Scientist: The target is an RNA-binding S4 domain-containing protein from Verrucomicrobiota.

Its sequence is MDGIRIDRWLWATRFYKTRSLATDACKRKLIRINNTPLKPSREIKVGEVIEIKRGPLKRTIKMTALLMKRVSATKAQECYEDLTPPDEYESAKREAKRPRPRPVGSSSKGRPSKKQRRDLEEFLFNEGSNS

The starting design, a 66-residue minibinder, is FERLLRLLPLLTIDQLHPVLARIFDRMMARFRRENPGASEDEIAREEDRFDRFAGYMLREHYRARQ

Predicted starting complex, target first:
Amino acid sequence: MDGIRIDRWLWATRFYKTRSLATDACKRKLIRINNTPLKPSREIKVGEVIEIKRGPLKRTIKMTALLMKRVSATKAQECYEDLTPPDEYESAKREAKRPRPRPVGSSSKGRPSKKQRRDLEEFLFNEGSNS
Amino acid sequence: FERLLRLLPLLTIDQLHPVLARIFDRMMARFRRENPGASEDEIAREEDRFDRFAGYMLREHYRARQ
């Protein structure tokens, strides 16, 4: 068999840190071929060109090798070819930095308080001593 | 982690992914510091424990939206 599940390959090649995150990205329609979302179980083969959207950045990746287990970043990069146009990286940086207009009257979703958000960031940066 | 668990439901899904990825990096860095001679199998088992945690948090996020 010469195909592999897209979610496993995304994990094995280090596009996502865990299989669960890769599977969820597929369910969120962030992983596409020819703008058609892939199911997490979709088997991909060498030569297929995959679109991976992460925030404002859309990467275009051609699969050049199967990979069943997660490997180092160097070995993972040998399994695909990055076809992303270079200006996509610059456009993504501009979009990520664009100030978001603040709507009057606060919109439809709950958001964490400033304190809660800072607590989360401090935990992540300070290596919380939680076991 | 209990404080973190209370904060995670407040995040949007776009916020949750990078937070889980960052937690993974920090937990694996701590694991390697505490276990410098860990074998590849031991490292893989720890990654798998986090993967189950990440999967649980993703499921709970979607359940809370219903």

Where on the target does it sit?

Colleague: It spans two main regions. Binder helices 2 and 3 meet the target's K17 to R28, a short loop and a helix, while helix 1 and part of helix 2 meet the target helix from Q116 to L124. All the structures and binding effects here are computed, and only experiments could confirm them.

Scientist: The first trial is A21→G/D51→S. Binder A21 rests against target K17, and D51, in helix 3, hydrogen-bonds to target T18, S20 and the backbone of R19 and S20. What happens?

Colleague: The pair comes out behind the start in the prediction, with no reliable placement on the target. Glycine may loosen helix 2, and serine may fail to replace aspartate's hydrogen bonds, but their effects can't be separated.

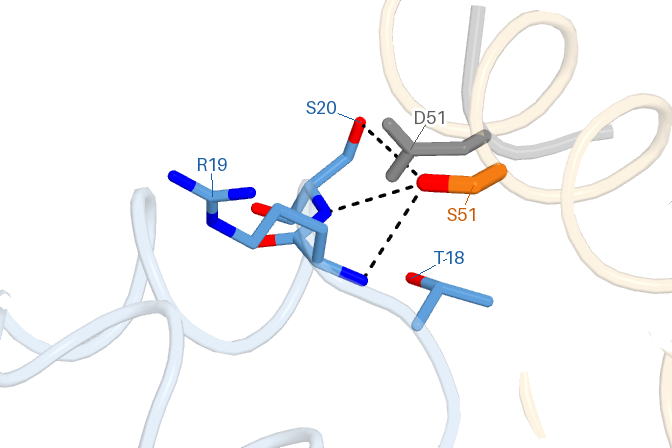
D51→S is shown beside target T18, R19 and S20, with the old side chain gray, the new one orange and target residues blue. Dashes in these pictures mark polar contacts in a single prediction; a bond that most other predictions lack is treated as absent in the text.

Scientist: What about R33→H, in helix 2, where the arginine has no lasting contact with the target?

Colleague: Predicted binding is about the same, so the start stays. The binder shifts, but histidine finds no steady partner either.

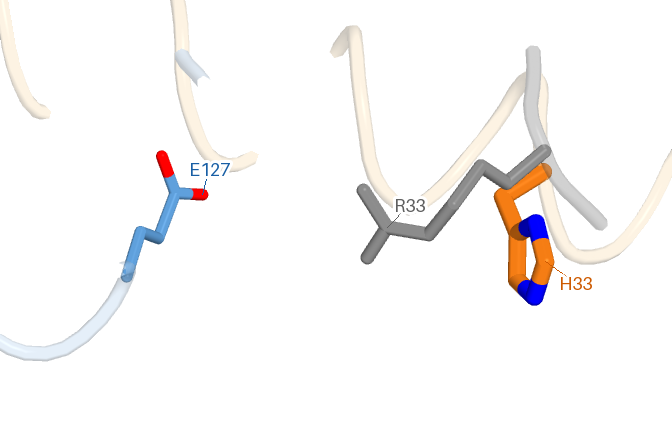
R33→H is shown with target E127.

Scientist: And F1→L? That terminal phenylalanine lies against target F123.

Colleague: It comes out level in the prediction and isn't kept. Leucine still meets F123, so a ring seems unnecessary, though the binder moves and its L58 leaves target L21.

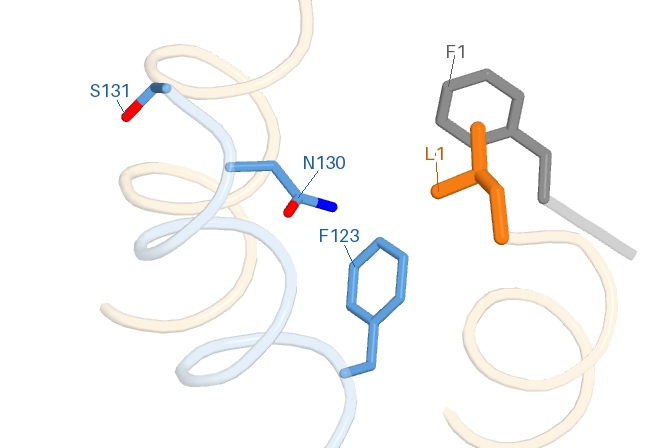
F1→L is shown with target F123, N130 and S131.

Scientist: Next is I23→V/F50→I. I23, in helix 2, grazes target L124, and F50, in helix 3, leans on target T18.

Colleague: There is no clear predicted gain or loss, and the start remains. In a shifted pose, V23 brushes target F123, I50 has no steady contact, and binder L58 loses target L21. The F50 contact looks dispensable.

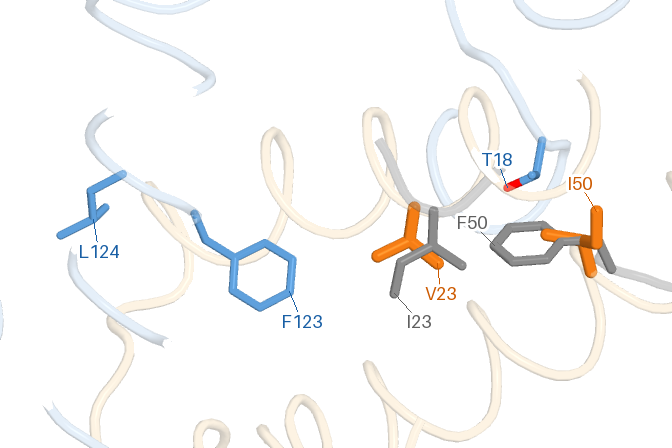
I23→V/F50→I is shown with target T18, F123 and L124.

Scientist: What does D51→Q do alone, replacing the aspartate bonded to target T18 through S20?

Colleague: It is predicted to weaken binding, and no dependable pose emerges. A short, negative side chain suits the exposed backbone NH groups at the beginning of a helix. Glutamine is longer and, like serine, neutral, so it probably fits less well.

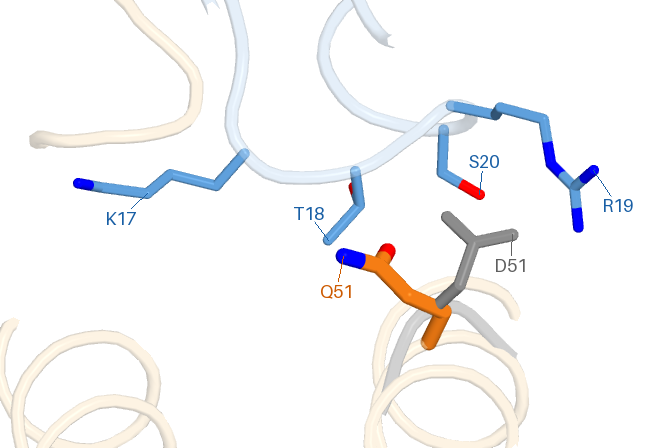
D51→Q is laid onto the earlier design's pose, beside target K17, T18, R19 and S20.

Scientist: How about L10→Y, in helix 1? The leucine only skims target G110, P112 and Q116.

Colleague: That is a large predicted gain, making this the best design so far. Tyrosine nestles against target R111, P112, Q116 and L120, plausibly filling space that leucine leaves open. As the binder shifts, its R3 gains a salt bridge to target E122 and its L7 reaches target D119 and F123. Binder D14 gives up its salt bridge to target R28, and binder Y62 its contacts with target D24.

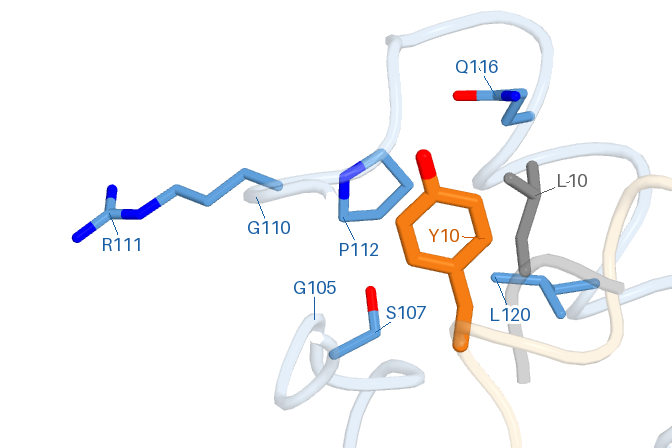
L10→Y is shown with target residues including R111, P112, Q116 and L120.

Scientist: With Y10 in place, what about P9→Y/D14→S? P9, in helix 1, touches target K109, and D14, in helix 2, touches target G55.

Colleague: By the model, this variant is far less likely to bind, and its position is uncertain. Tyrosine might crowd the target loop, or the lost negative charge might matter, but neither change is isolated.

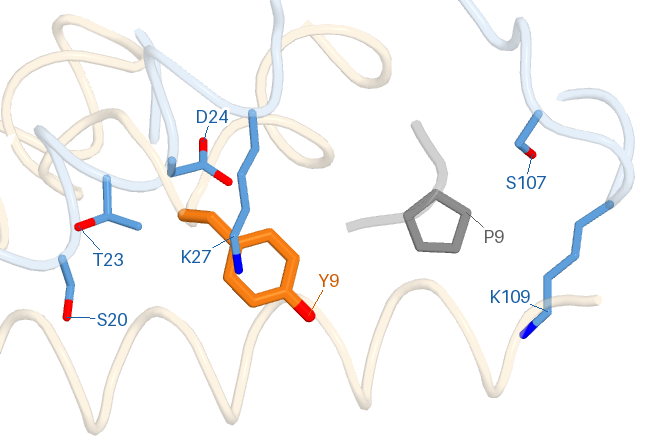
P9→Y is laid onto the earlier design's pose, with target residues including K27, S107 and K109.

Scientist: Then L7→F/R26→F. L7, in helix 1, sits against target Q116, D119, L120 and F123, while R26, in helix 2, just reaches target E127 and G128.

Colleague: Together they are predicted to diminish binding sharply, leaving no trustworthy pose. L7 is closely surrounded, so a ring may not fit there, though the change at 26 could also contribute.

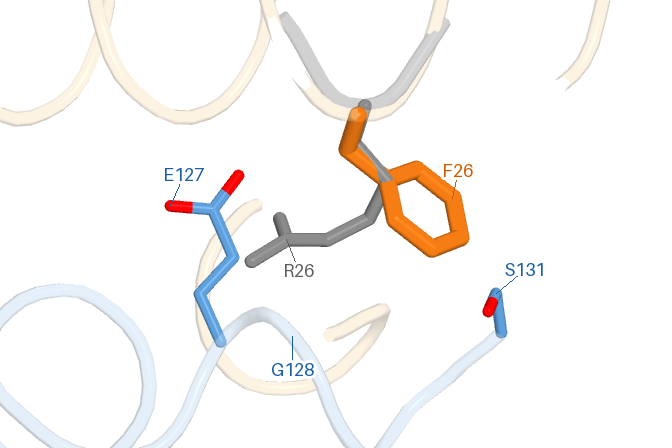
R26→F is laid onto the earlier design's pose, near target E127, G128 and S131.

Scientist: What of F24→E, in helix 2? The ring lies across target K17 and T18.

Colleague: It falls far behind in the prediction, and the binder can't be placed with confidence. Glutamate might seem a natural partner for lysine, but this spot appears to need a broad nonpolar face against the carbon atoms of K17 and T18.

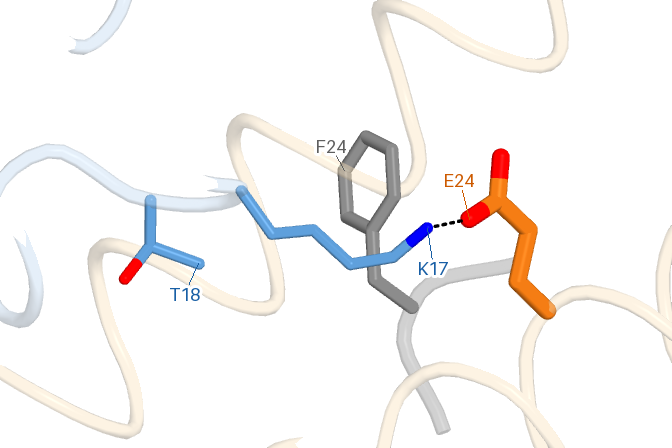
F24→E is shown with target K17 and T18.

Scientist: And L11→V, in the loop after helix 1, where leucine contacts target L120 and L124?

Colleague: Predicted binding hardly moves, so L11 stays. The shorter valine holds only L120, while binder Y10 loses target L120 and binder V19 loses target F123. The patch seems to tolerate some trimming.

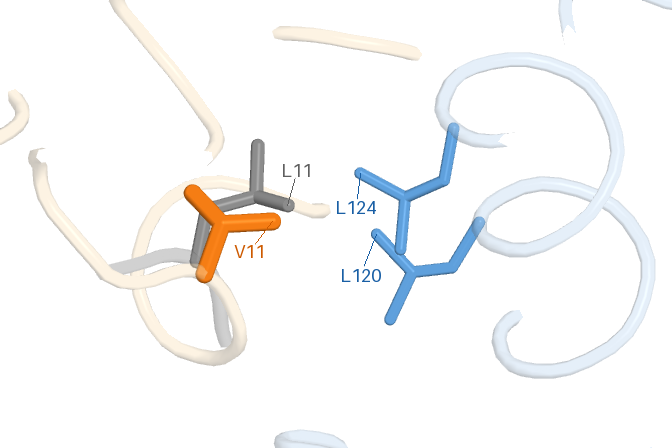
L11→V is shown with target L120 and L124.

Scientist: Next is L58→F, in helix 3. Leucine fits against target S20, L21 and D24, and its backbone hydrogen-bonds to target R28.

Colleague: The predicted loss is large. Phenylalanine still meets S20, L21 and D24, but the backbone bond goes and the binder shifts. Despite some new contacts, binder L7, P9 and Y10 lose target F123, K109 and L120, respectively. The added bulk may push helix 1 out of position.

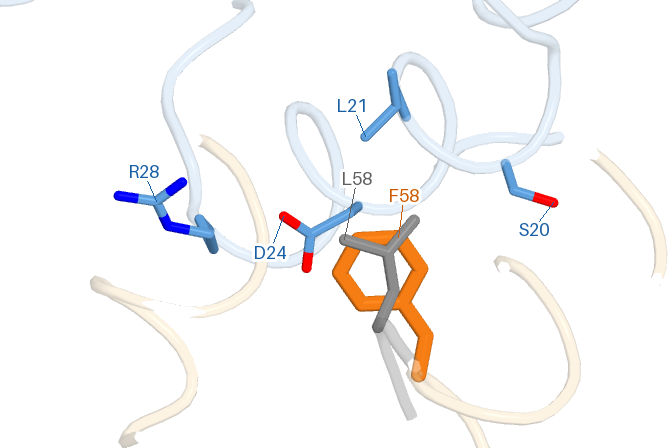
L58→F is shown with target S20, L21, D24 and R28.

Scientist: What about R65→H, near the end of helix 3, where arginine grazes target S106?

Colleague: It is predicted to strengthen binding and joins Y10 in the best design so far. Histidine merely brushes target S107, so the contacts don't explain the gain.

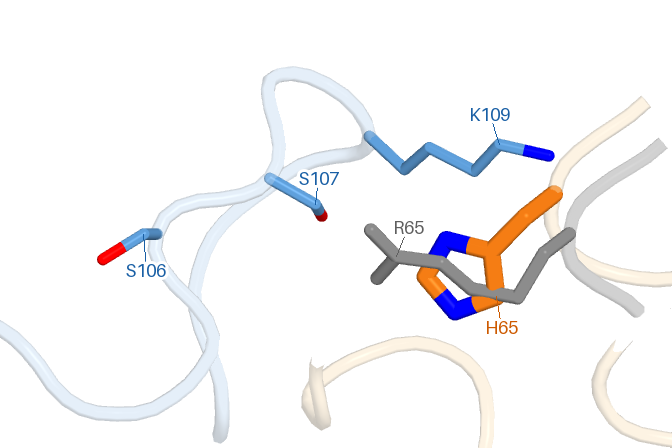
R65→H is shown with target S106, S107 and K109.

Scientist: And I23→M/A64→L, in helices 2 and 3? Neither old residue has a steady target contact in this design.

Colleague: The pair comes out ahead in the prediction, and both carry forward. M23 lightly touches target F123, and L64 has no lasting partner. Better helix formation or internal packing is possible, but neither change can take the credit alone.

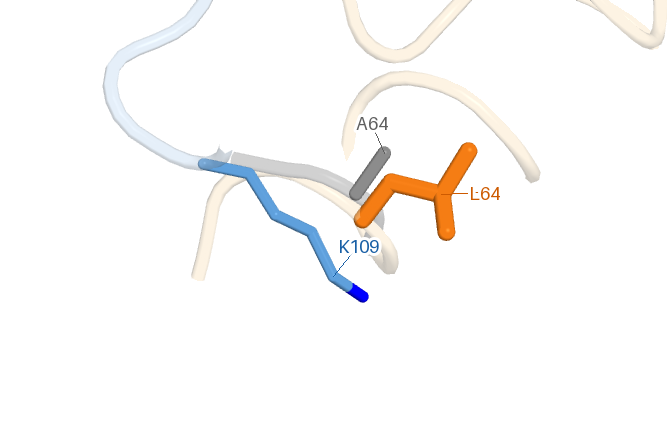
A64→L is shown with target K109.

Scientist: How does Q15→E fare? This helix 2 glutamine rests on target L124.

Colleague: It is about as likely to bind, by the model, and Q15 stays. The similarly shaped glutamate keeps the L124 contact, although binder P9 and H65 lose their links to target S107.

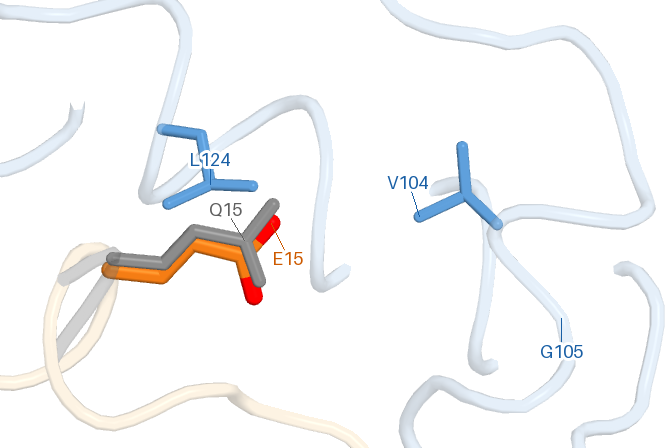
Q15→E is shown with target V104, G105 and L124.

Scientist: Then F1→S/D48→S. At this stage, neither the terminal F1 nor D48, in helix 3, consistently touches the target.

Colleague: These changes are predicted to boost binding, and both enter the best design so far. S1 only skims target S131 and S48 has no steady contact, so the interface offers no clear explanation.

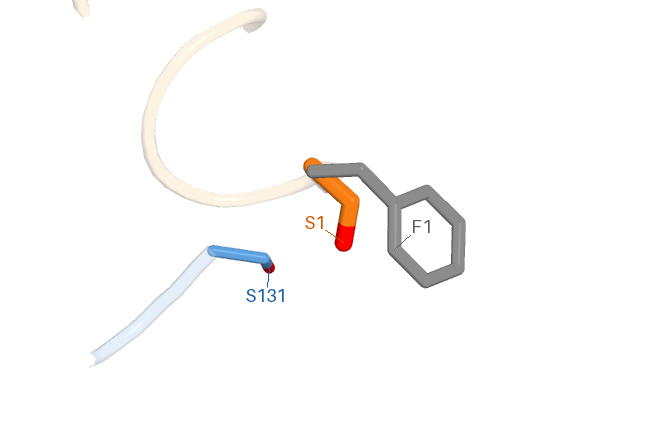
F1→S is shown with target S131.

Scientist: What about F24→S/L58→N? F24 covers target K17 and T18, while L58 meets target S20, L21 and D24 and bonds through its backbone to R28.

Colleague: Predicted binding is much weaker. S24 scarcely reaches T18, and N58 keeps D24 and the R28 bond but loses S20 and L21. Contacts elsewhere also rearrange. Lost nonpolar packing is the likely cause, though each change's share is unknown.

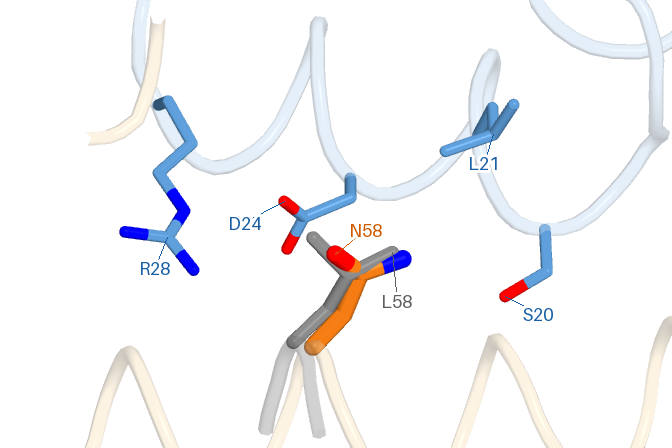
L58→N is shown with target S20, L21, D24 and R28.

Scientist: And M23→L? The methionine now lies against target S131.

Colleague: The prediction is essentially unchanged, so M23 remains. Leucine settles on target F123 instead, which suggests this position accepts various nonpolar side chains.

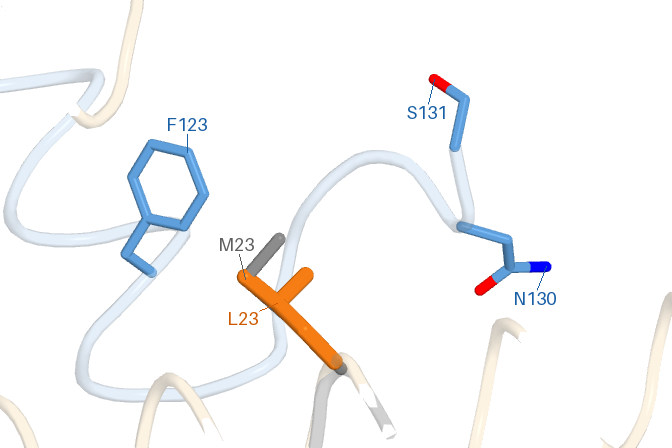
M23→L is shown with target F123, N130 and S131.

Scientist: What happens with R3→M/H61→F? R3, in helix 1, forms salt bridges with target D119 and E122 and touches F123. H61, in helix 3, rests on target R28 and hydrogen-bonds to it.

Colleague: That variant comes out far behind in the prediction. M3 touches D119 and F123 but cannot form salt bridges, and F61 has no steady contact. Other contacts come and go, including a regained salt bridge from binder D14 to target R28. Losing the polar interactions at either changed position, or both, probably explains the drop.

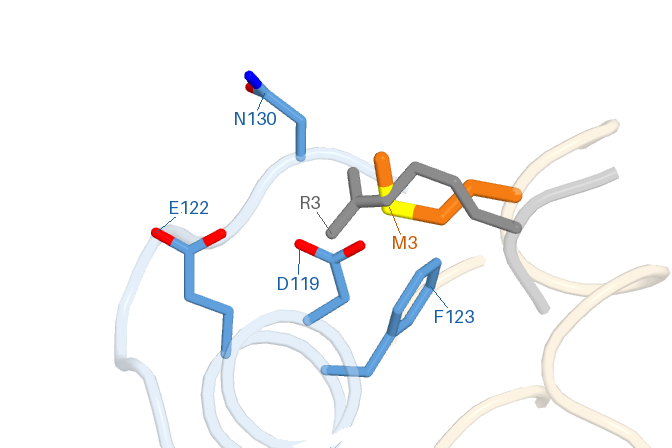
R3→M is shown with target D119, E122, F123 and N130.

Scientist: Which design ranks highest overall?

Colleague: The one carrying F1→S/L10→Y/I23→M/D48→S/A64→L/R65→H. It is far ahead of the start in the prediction, with a confidently modelled interface.

Its sequence is SERLLRLLPYLTIDQLHPVLARMFDRMMARFRRENPGASEDEIAREESRFDRFAGYMLREHYRLHQ

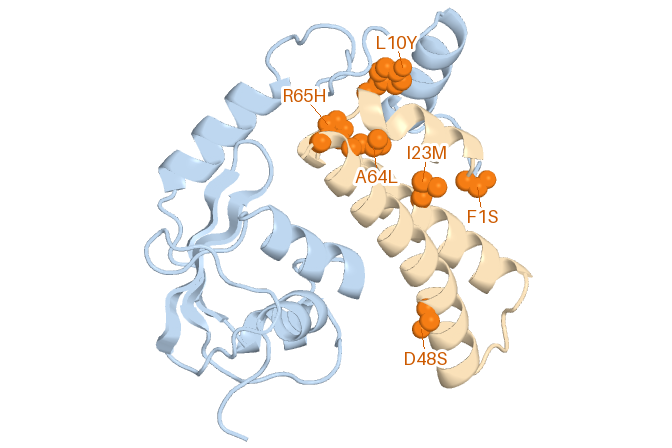
The whole final complex is shown with the target pale blue, the binder pale orange and the side chains that differ from the start as orange spheres.

Scientist: So what does this target want from a binder?

Colleague: The predictions favor well-fitted packing on both regions, with polar partners alongside. The clearest evidence comes from single changes. Binder position 10 favors tyrosine over leucine against target R111, P112, Q116 and L120. Position 24 favors a nonpolar ring over target K17 and T18, position 51 a short, acidic hydrogen-bond acceptor at target T18 and S20, and position 58 a leucine-sized side chain against target S20, L21 and D24.

Paired changes give less certain support for keeping binder L7 against the helix bearing target F123, binder R3 opposite target D119 and E122, binder H61 beside target R28, and binder P9 and D14. Positions 1, 11, 15, 23, 33 and 50 look more forgiving, while the gains involving 1, 23, 48, 64 and 65 have no clear basis in contacts.

The predictions argue against replacing the ring at 24 with a polar side chain, swapping the aspartate at 51 for a neutral residue, or putting a bulky ring at 58 and possibly at 7.